Biochemist: The binder covers a largely helical surface of a Fido domain-containing protein from Helicobacter, where nonpolar side chains lie among charged and polar ones.

The target sequence is: MVESELTKLLKSYHSNIEVSLENIIDFHVDFEKIHPFSDGNGRVGRLVMFKECLKNNIMPFIIENEHKAFYYRGIREYDNTKGYLKDTILQSQDNFNEMVSYFFSK

The starting 89-residue minibinder is: MKKKRLSKKQRKKLKEILQDYMIEVAAKFIIFDDGPRSEEQKRALEFVKLLAAVEFRDLTVEEVESILERAQKIAEELGVKGIKLEIPN

The two are predicted to dock like this:
Amino acid sequence: MVESELTKLLKSYHSNIEVSLENIIDFHVDFEKIHPFSDGNGRVGRLVMFKECLKNNIMPFIIENEHKAFYYRGIREYDNTKGYLKDTILQSQDNFNEMVSYFFSK
Amino acid sequence: MKKKRLSKKQRKKLKEILQDYMIEVAAKFIIFDDGPRSEEQKRALEFVKLLAAVEFRDLTVEEVESILERAQKIAEELGVKGIKLEIPN
């Protein structure tokens, strides 16, 4: 069942012609719900988001410790509202992008 | 000094190379759990952000060369072998 669910998720994701940030987030939440590994699902999921952002010319991001509670709430509430997770991710993306700028001002 | 840009072919080749390195370093050092970052993890994050700048910023050849040189030093500090950062032909 888990293998079948994961295969179906991958097919759905790969059917996107142009992958958007929302497509990546949707995939991430569904991946976490399927929970295909015995442990490390959060870390694998976040690494996949990082990789998929790069592949699709989207600014990548890292979820910082101080935002982890909001991130987990965002996953939990995603079926009800996508806004919590999206806002957390957009903020993380801005933080990542901001640090990129600082390396050049020197 | 500032006018030369990478060719479209060079950008494409470099993008593929740098993404592989960013993912490798992120997987090894950054995408870990909770707690404050070690100095090693901070250096790894700097490496990833330097390489992301090459992809997402409009930079001259000289700026790219400078960034790759800085990133190469960090890769050496982290002990990550096999990383060669240079503008392709």

How do they meet?

Structural biologist: Every structure and outcome here is computed, with no affinity measured. The binder's first helix lies along target Leu47, Lys51 and Leu54, its second covers Phe50, Phe96 and Phe103, and its third reaches Phe104. Each mutant is compared with the best design so far, the incumbent.

Biochemist: Assume E46Y/A52F is introduced. Is binding predicted to drop?

Structural biologist: Yes, it's predicted to drop. In the second helix, Tyr46 touches target Phe103 as glutamate does. Phe52 keeps alanine's contact with target Phe96 and adds Leu54, Met59 and Pro60, but binder Phe56 loses target Asn57, Ile58 and Pro60. The new ring may crowd its neighbour, though neither change is isolated.

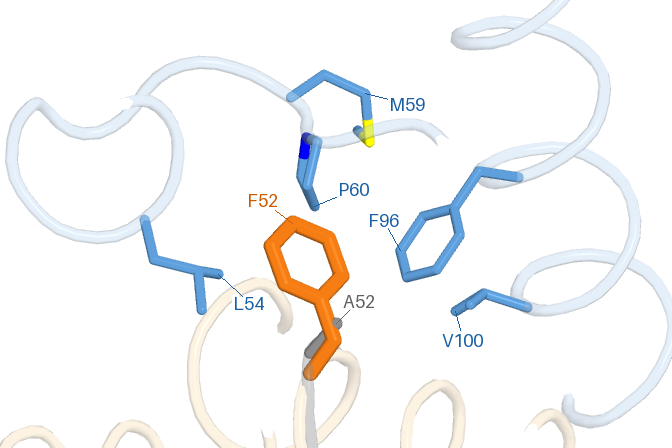
A52F, with the old side chain gray, the new one orange, and target residues including Leu54, Met59, Pro60 and Phe96 blue. The close-ups each come from a single predicted structure, whose polar contacts are dashed; the discussion ignores those that don't recur across predictions.

Biochemist: Tell me plainly whether R57K helps or harms binding.

Structural biologist: Neither, by prediction. The binder's loop arginine touches target Val100 and hydrogen-bonds to Ser101. Lysine does both and also bonds to Asn97, so either long, basic side chain seems to serve.

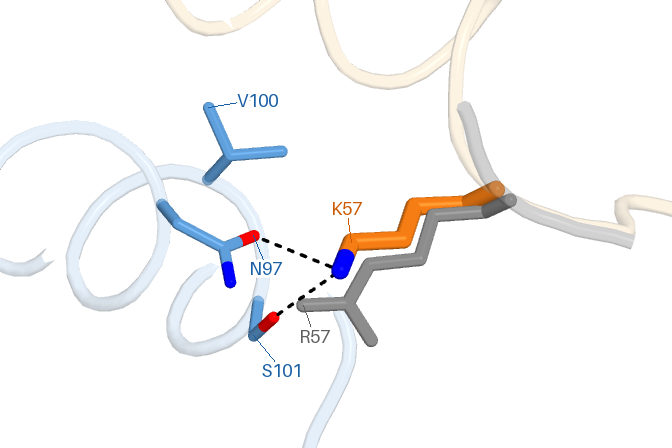
R57K beside target Asn97, Val100 and Ser101.

Biochemist: Is binding enhanced in the A27N mutant?

Structural biologist: No, it's predicted to be essentially unaltered. This first-helix position stays against target Leu47, and asparagine adds a backbone hydrogen bond with Arg43. The cost of taking an amide out of water may offset that bond.

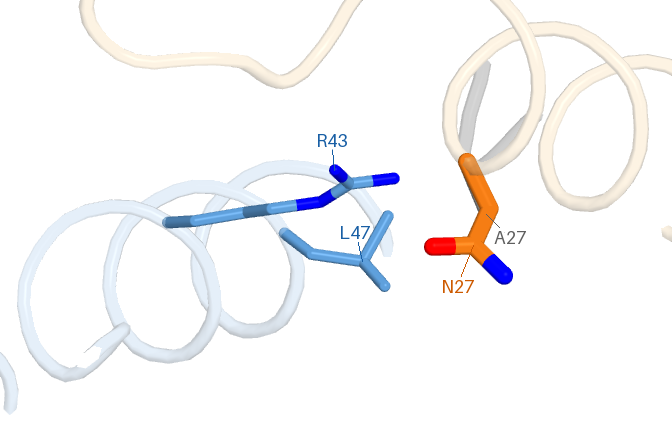
A27N with target Arg43 and Leu47.

Biochemist: Does E46K/A53G impair binding?

Structural biologist: Yes, predicted binding is impaired. Binder position 46 loses target Phe103, while position 53 goes from grazing Val100 and Phe104 to grazing Met59 and Val100. The binder shifts, and its Phe56 leaves target Asn57, Ile58 and Met59. Glycine could loosen the second helix, but the charge reversal could also be responsible.

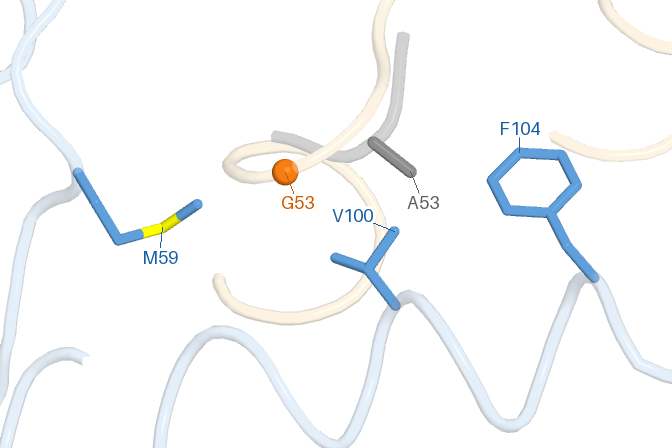
A53G near target Met59, Val100 and Phe104.

Biochemist: Suppose we have I30V/D33N. Is binding expected to fall?

Structural biologist: No, it's expected to stay level. In the first helix, Val30 meets target Ile62, whereas isoleucine has no consistent partner. In the following loop, Asn33 gives up aspartate's contact with target Arg43. Binder Ile23 and Ile31 also pick up target Phe50, so gains and losses may cancel.

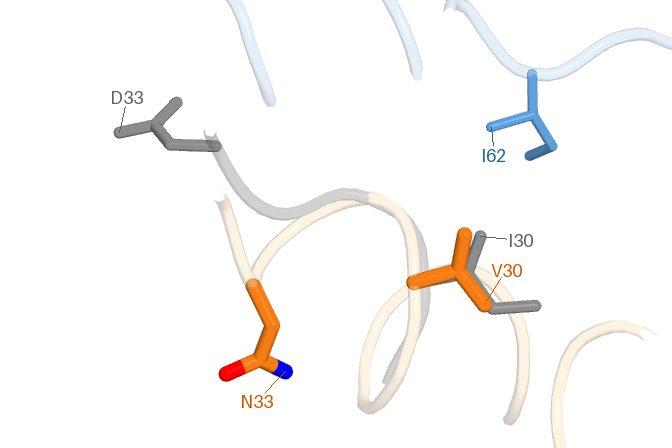
I30V/D33N with target Ile62, the old binder overlaid on the new pose.

Biochemist: Does A27S/I67V help or harm?

Structural biologist: Neither, really, in the prediction. Binder Ser27 is small enough to sit against target Leu47 as alanine does. In the third helix, the shorter Val67 only brushes target Phe104, which isoleucine contacts more fully.

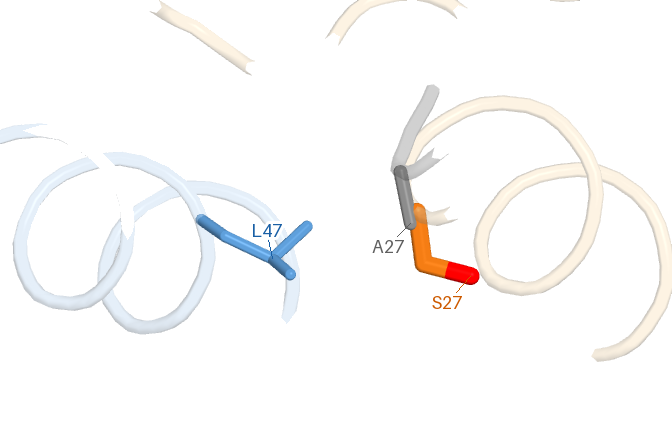
A27S beside target Leu47.

Biochemist: Does I67V alone enhance binding?

Structural biologist: No, computed binding is essentially unchanged. Here the binder's valine keeps the contact with target Phe104, suggesting that isoleucine's extra carbon is dispensable.

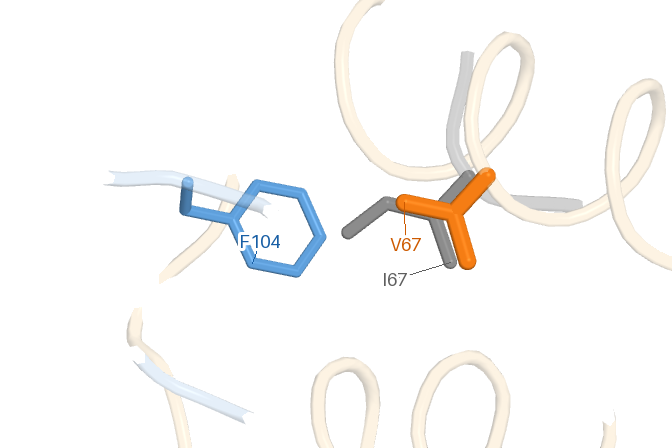
I67V beside target Phe104.

Biochemist: Is binding impaired by L50W?

Structural biologist: No, it's predicted to remain intact. Tryptophan takes over leucine's contact from the second helix to target Phe103, while binder Glu46 loses its own. The larger ring may merely redistribute the packing.

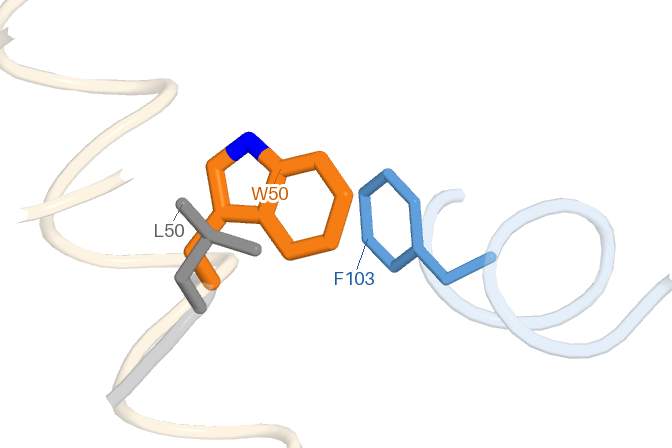
L50W with target Phe103.

Biochemist: Assume the change is I67L. Does predicted binding drop?

Structural biologist: No, it's predicted to hold level. Leucine rests against target Phe104 as isoleucine does, and binder Phe56 gains target Leu54. Branching seems to matter little among these aliphatic side chains.

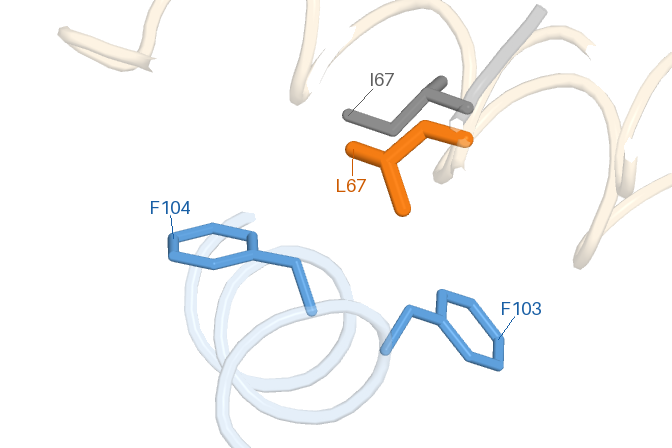
I67L near target Phe103 and Phe104.

Biochemist: Tell me whether R70E helps or harms.

Structural biologist: Neither, as modelled. Arginine in the third helix hydrogen-bonds to the backbone of target Phe103, whereas glutamate finds no lasting partner. Binder Met22 and Ile23 gain target Phe50, so the bond is either minor or compensated for.

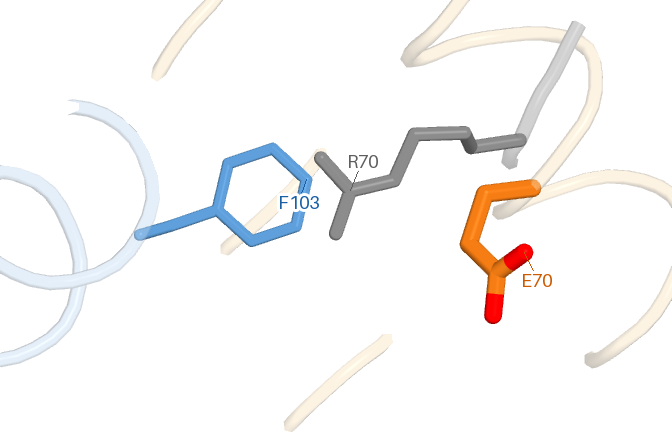
R70E with target Phe103.

Biochemist: Is binding enhanced by E46N?

Structural biologist: No, the prediction is about the same. Asparagine, like the binder's glutamate, lies against target Phe103, so that contact apparently needs no negative charge.

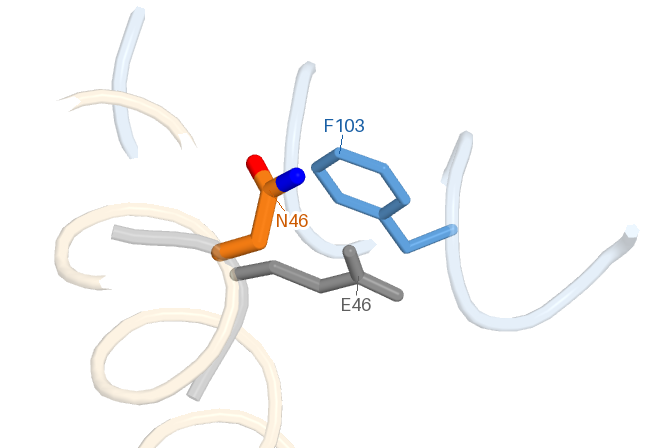
E46N beside target Phe103.

Biochemist: Does R37P impair binding?

Structural biologist: No, modelled binding is left intact. Proline removes the binder loop's salt bridge to target Glu64 and makes no stable contact itself. Binder Met22 gains target Phe50, and binder Glu46 trades Phe103 for Met99. The bridge looks expendable, and the starting design remains the incumbent.

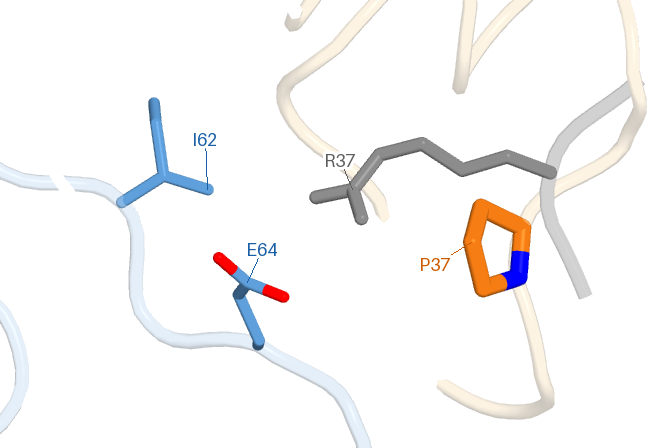
R37P with target Ile62 and Glu64.

Biochemist: Suppose R37P/L45R is introduced. Is binding predicted to fall?

Structural biologist: No, it's predicted to rise, and this mutant becomes the incumbent. Leu45, in the second helix, only skims target Ile62. Arginine lies against it and forms a salt bridge with target Glu64, which Pro37 leaves free. Binder Met22 and Ile23 gain target Phe50 and binder Phe32 gains Arg43, although binder Gly35 loses its backbone bond to Asn65.

Since R37P alone is neutral, L45R probably supplies the gain, at least alongside proline. Arginine's hydrocarbon stem and charged tip suit a nonpolar residue lying beside an acidic one.

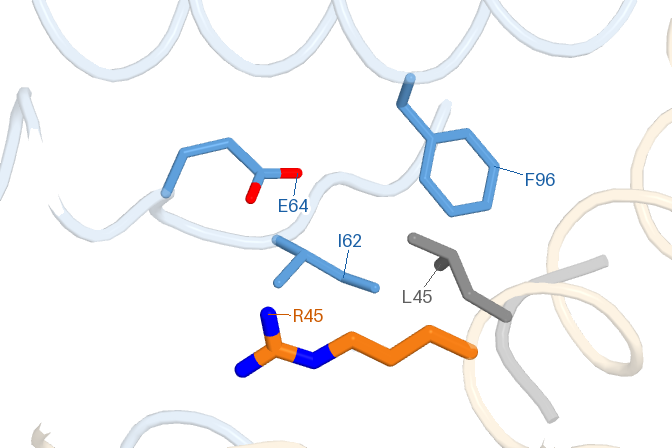
L45R with target Ile62, Glu64 and Phe96.

Biochemist: On that incumbent, does I23T help or harm?

Structural biologist: It harms predicted binding. Ile23 in the first helix presses against target Phe50 and Lys51, while threonine scarcely reaches Leu47, Lys51 and Leu54. Binder Phe32 also loses target Arg46, Leu47 and Phe50, though binder Ala26, Ala27 and Ile30 gain contacts. A shorter, more polar side chain probably covers this greasy patch poorly, so isoleucine stays.

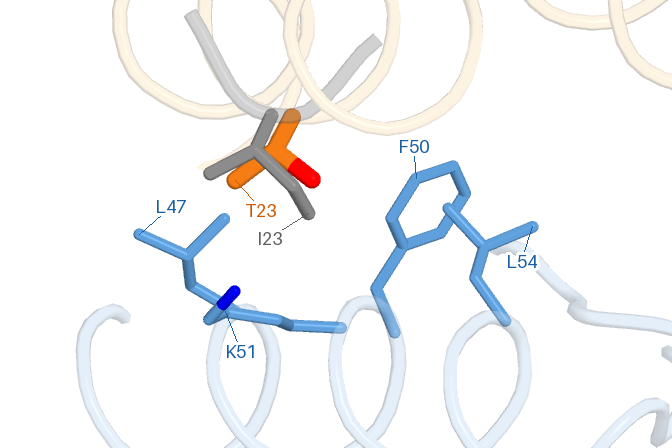
I23T among target Leu47, Phe50, Lys51 and Leu54.

Biochemist: Is binding enhanced in the A52S mutant?

Structural biologist: No, it's computed to be essentially unaltered. Serine keeps alanine's contact with target Phe96. Among shifts elsewhere, binder Ala26 replaces Met22 and Ile23 against target Phe50. There seems to be room for a hydroxyl, but no reward for it.

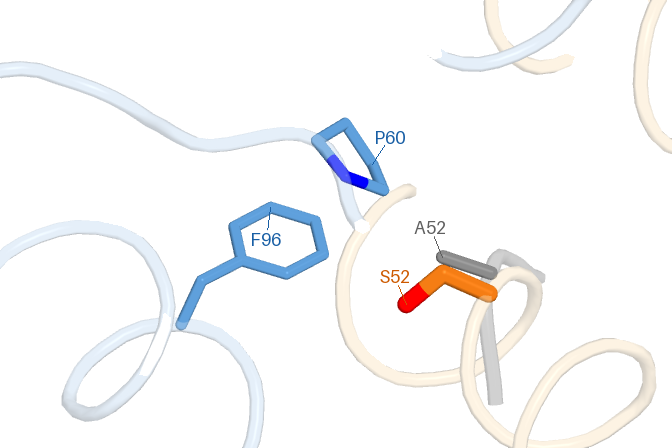
A52S near target Pro60 and Phe96.

Biochemist: Does K49Y impair binding?

Structural biologist: No, it improves predicted binding, and it joins R37P/L45R in the incumbent. Before the change, Lys49 in the second helix forms a salt bridge with target Glu64 and touches Phe96 and Met99. Tyrosine gives up the bridge, keeps those nonpolar neighbours and adds Ile62, Val100 and Phe103.

A broad ring plausibly fills this hydrophobic patch better than a slender, charged chain, while binder Arg45 still pairs with target Glu64. Elsewhere, binder Ala26, Ala27 and Ile30 gain target Phe50, Leu47 and Ile62 respectively, and binder Phe32 loses Arg46 and Leu47.

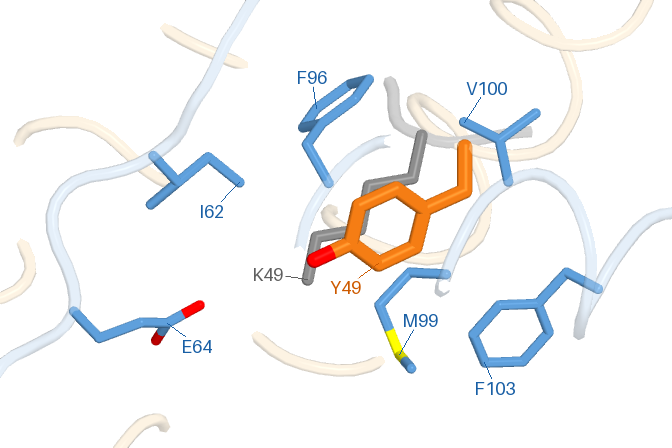
K49Y with target Ile62, Glu64, Phe96, Met99, Val100 and Phe103.

Biochemist: Assume Q19S is added. Is binding expected to drop?

Structural biologist: No, it's expected to stay level. In the first helix, serine still touches target Leu54 but loses glutamine's hydrogen bond to its backbone. Binder Lys15 picks up such a bond, perhaps compensating, while binder Tyr49 slips off target Ile62.

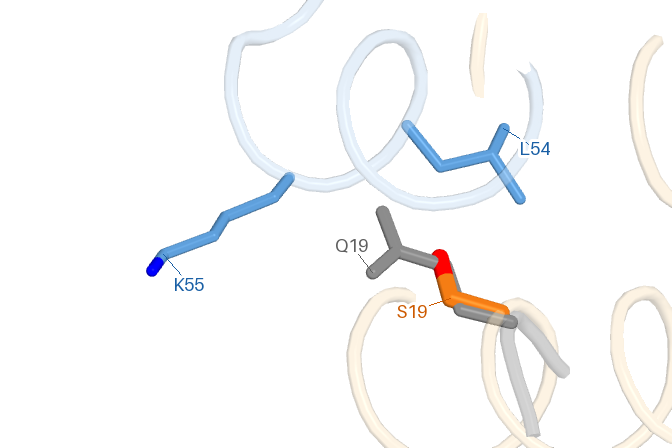
Q19S beside target Leu54 and Lys55.

Biochemist: Plainly, does R57K help or harm this incumbent?

Structural biologist: Neither, according to the prediction. Here binder Arg57 hydrogen-bonds to target Asn97 and Ser101 and touches Val100, while lysine engages only Ser101. Binder Met22 also loses target Phe50, and binder Phe56 loses Leu54. The contacts don't explain why this costs so little.

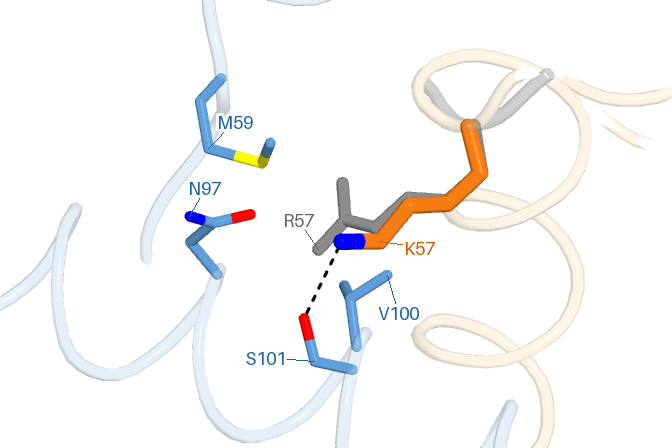
R57K with target Met59, Asn97, Val100 and Ser101.

Biochemist: Which design is best overall?

Structural biologist: R37P/L45R/K49Y, which is predicted to bind far better than the start and has a confidently modelled interface.

Its sequence is: MKKKRLSKKQRKKLKEILQDYMIEVAAKFIIFDDGPPSEEQKRAREFVYLLAAVEFRDLTVEEVESILERAQKIAEELGVKGIKLEIPN

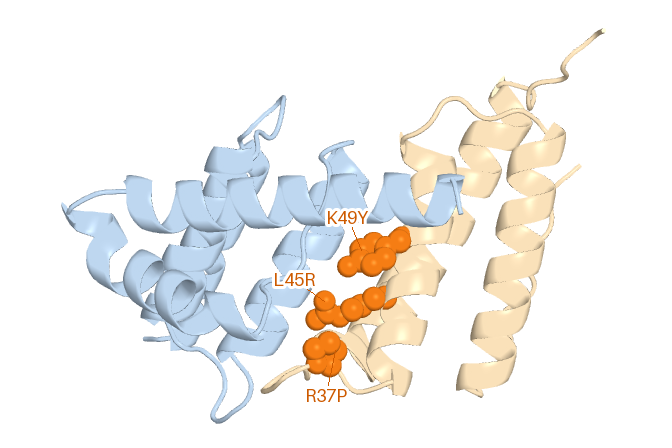
The whole final complex, with the target pale blue, the binder pale orange and the R37P/L45R/K49Y side chains as orange spheres.

Biochemist: So what does this target want from a binder?

Structural biologist: The predictions favor a second helix with tyrosine at 49, covering the hydrophobic patch around target Phe96, Met99 and Phe103, and arginine at 45, spanning target Ile62 and Glu64. They favor keeping nonpolar Ile23 against target Phe50 and Lys51. Binder Phe56 probably matters too, since its contacts along target Asn57 to Pro60 erode in both unfavorable double mutants, though it is never changed itself.

Binder positions 19, 27, 37, 50, 57, 67 and 70 tolerate the changes tried, with no predicted gain of their own. Avoid a short polar residue at 23, and be wary of a bulky ring at 52 or glycine at 53, remembering that each of those last two comes paired with a change at 46.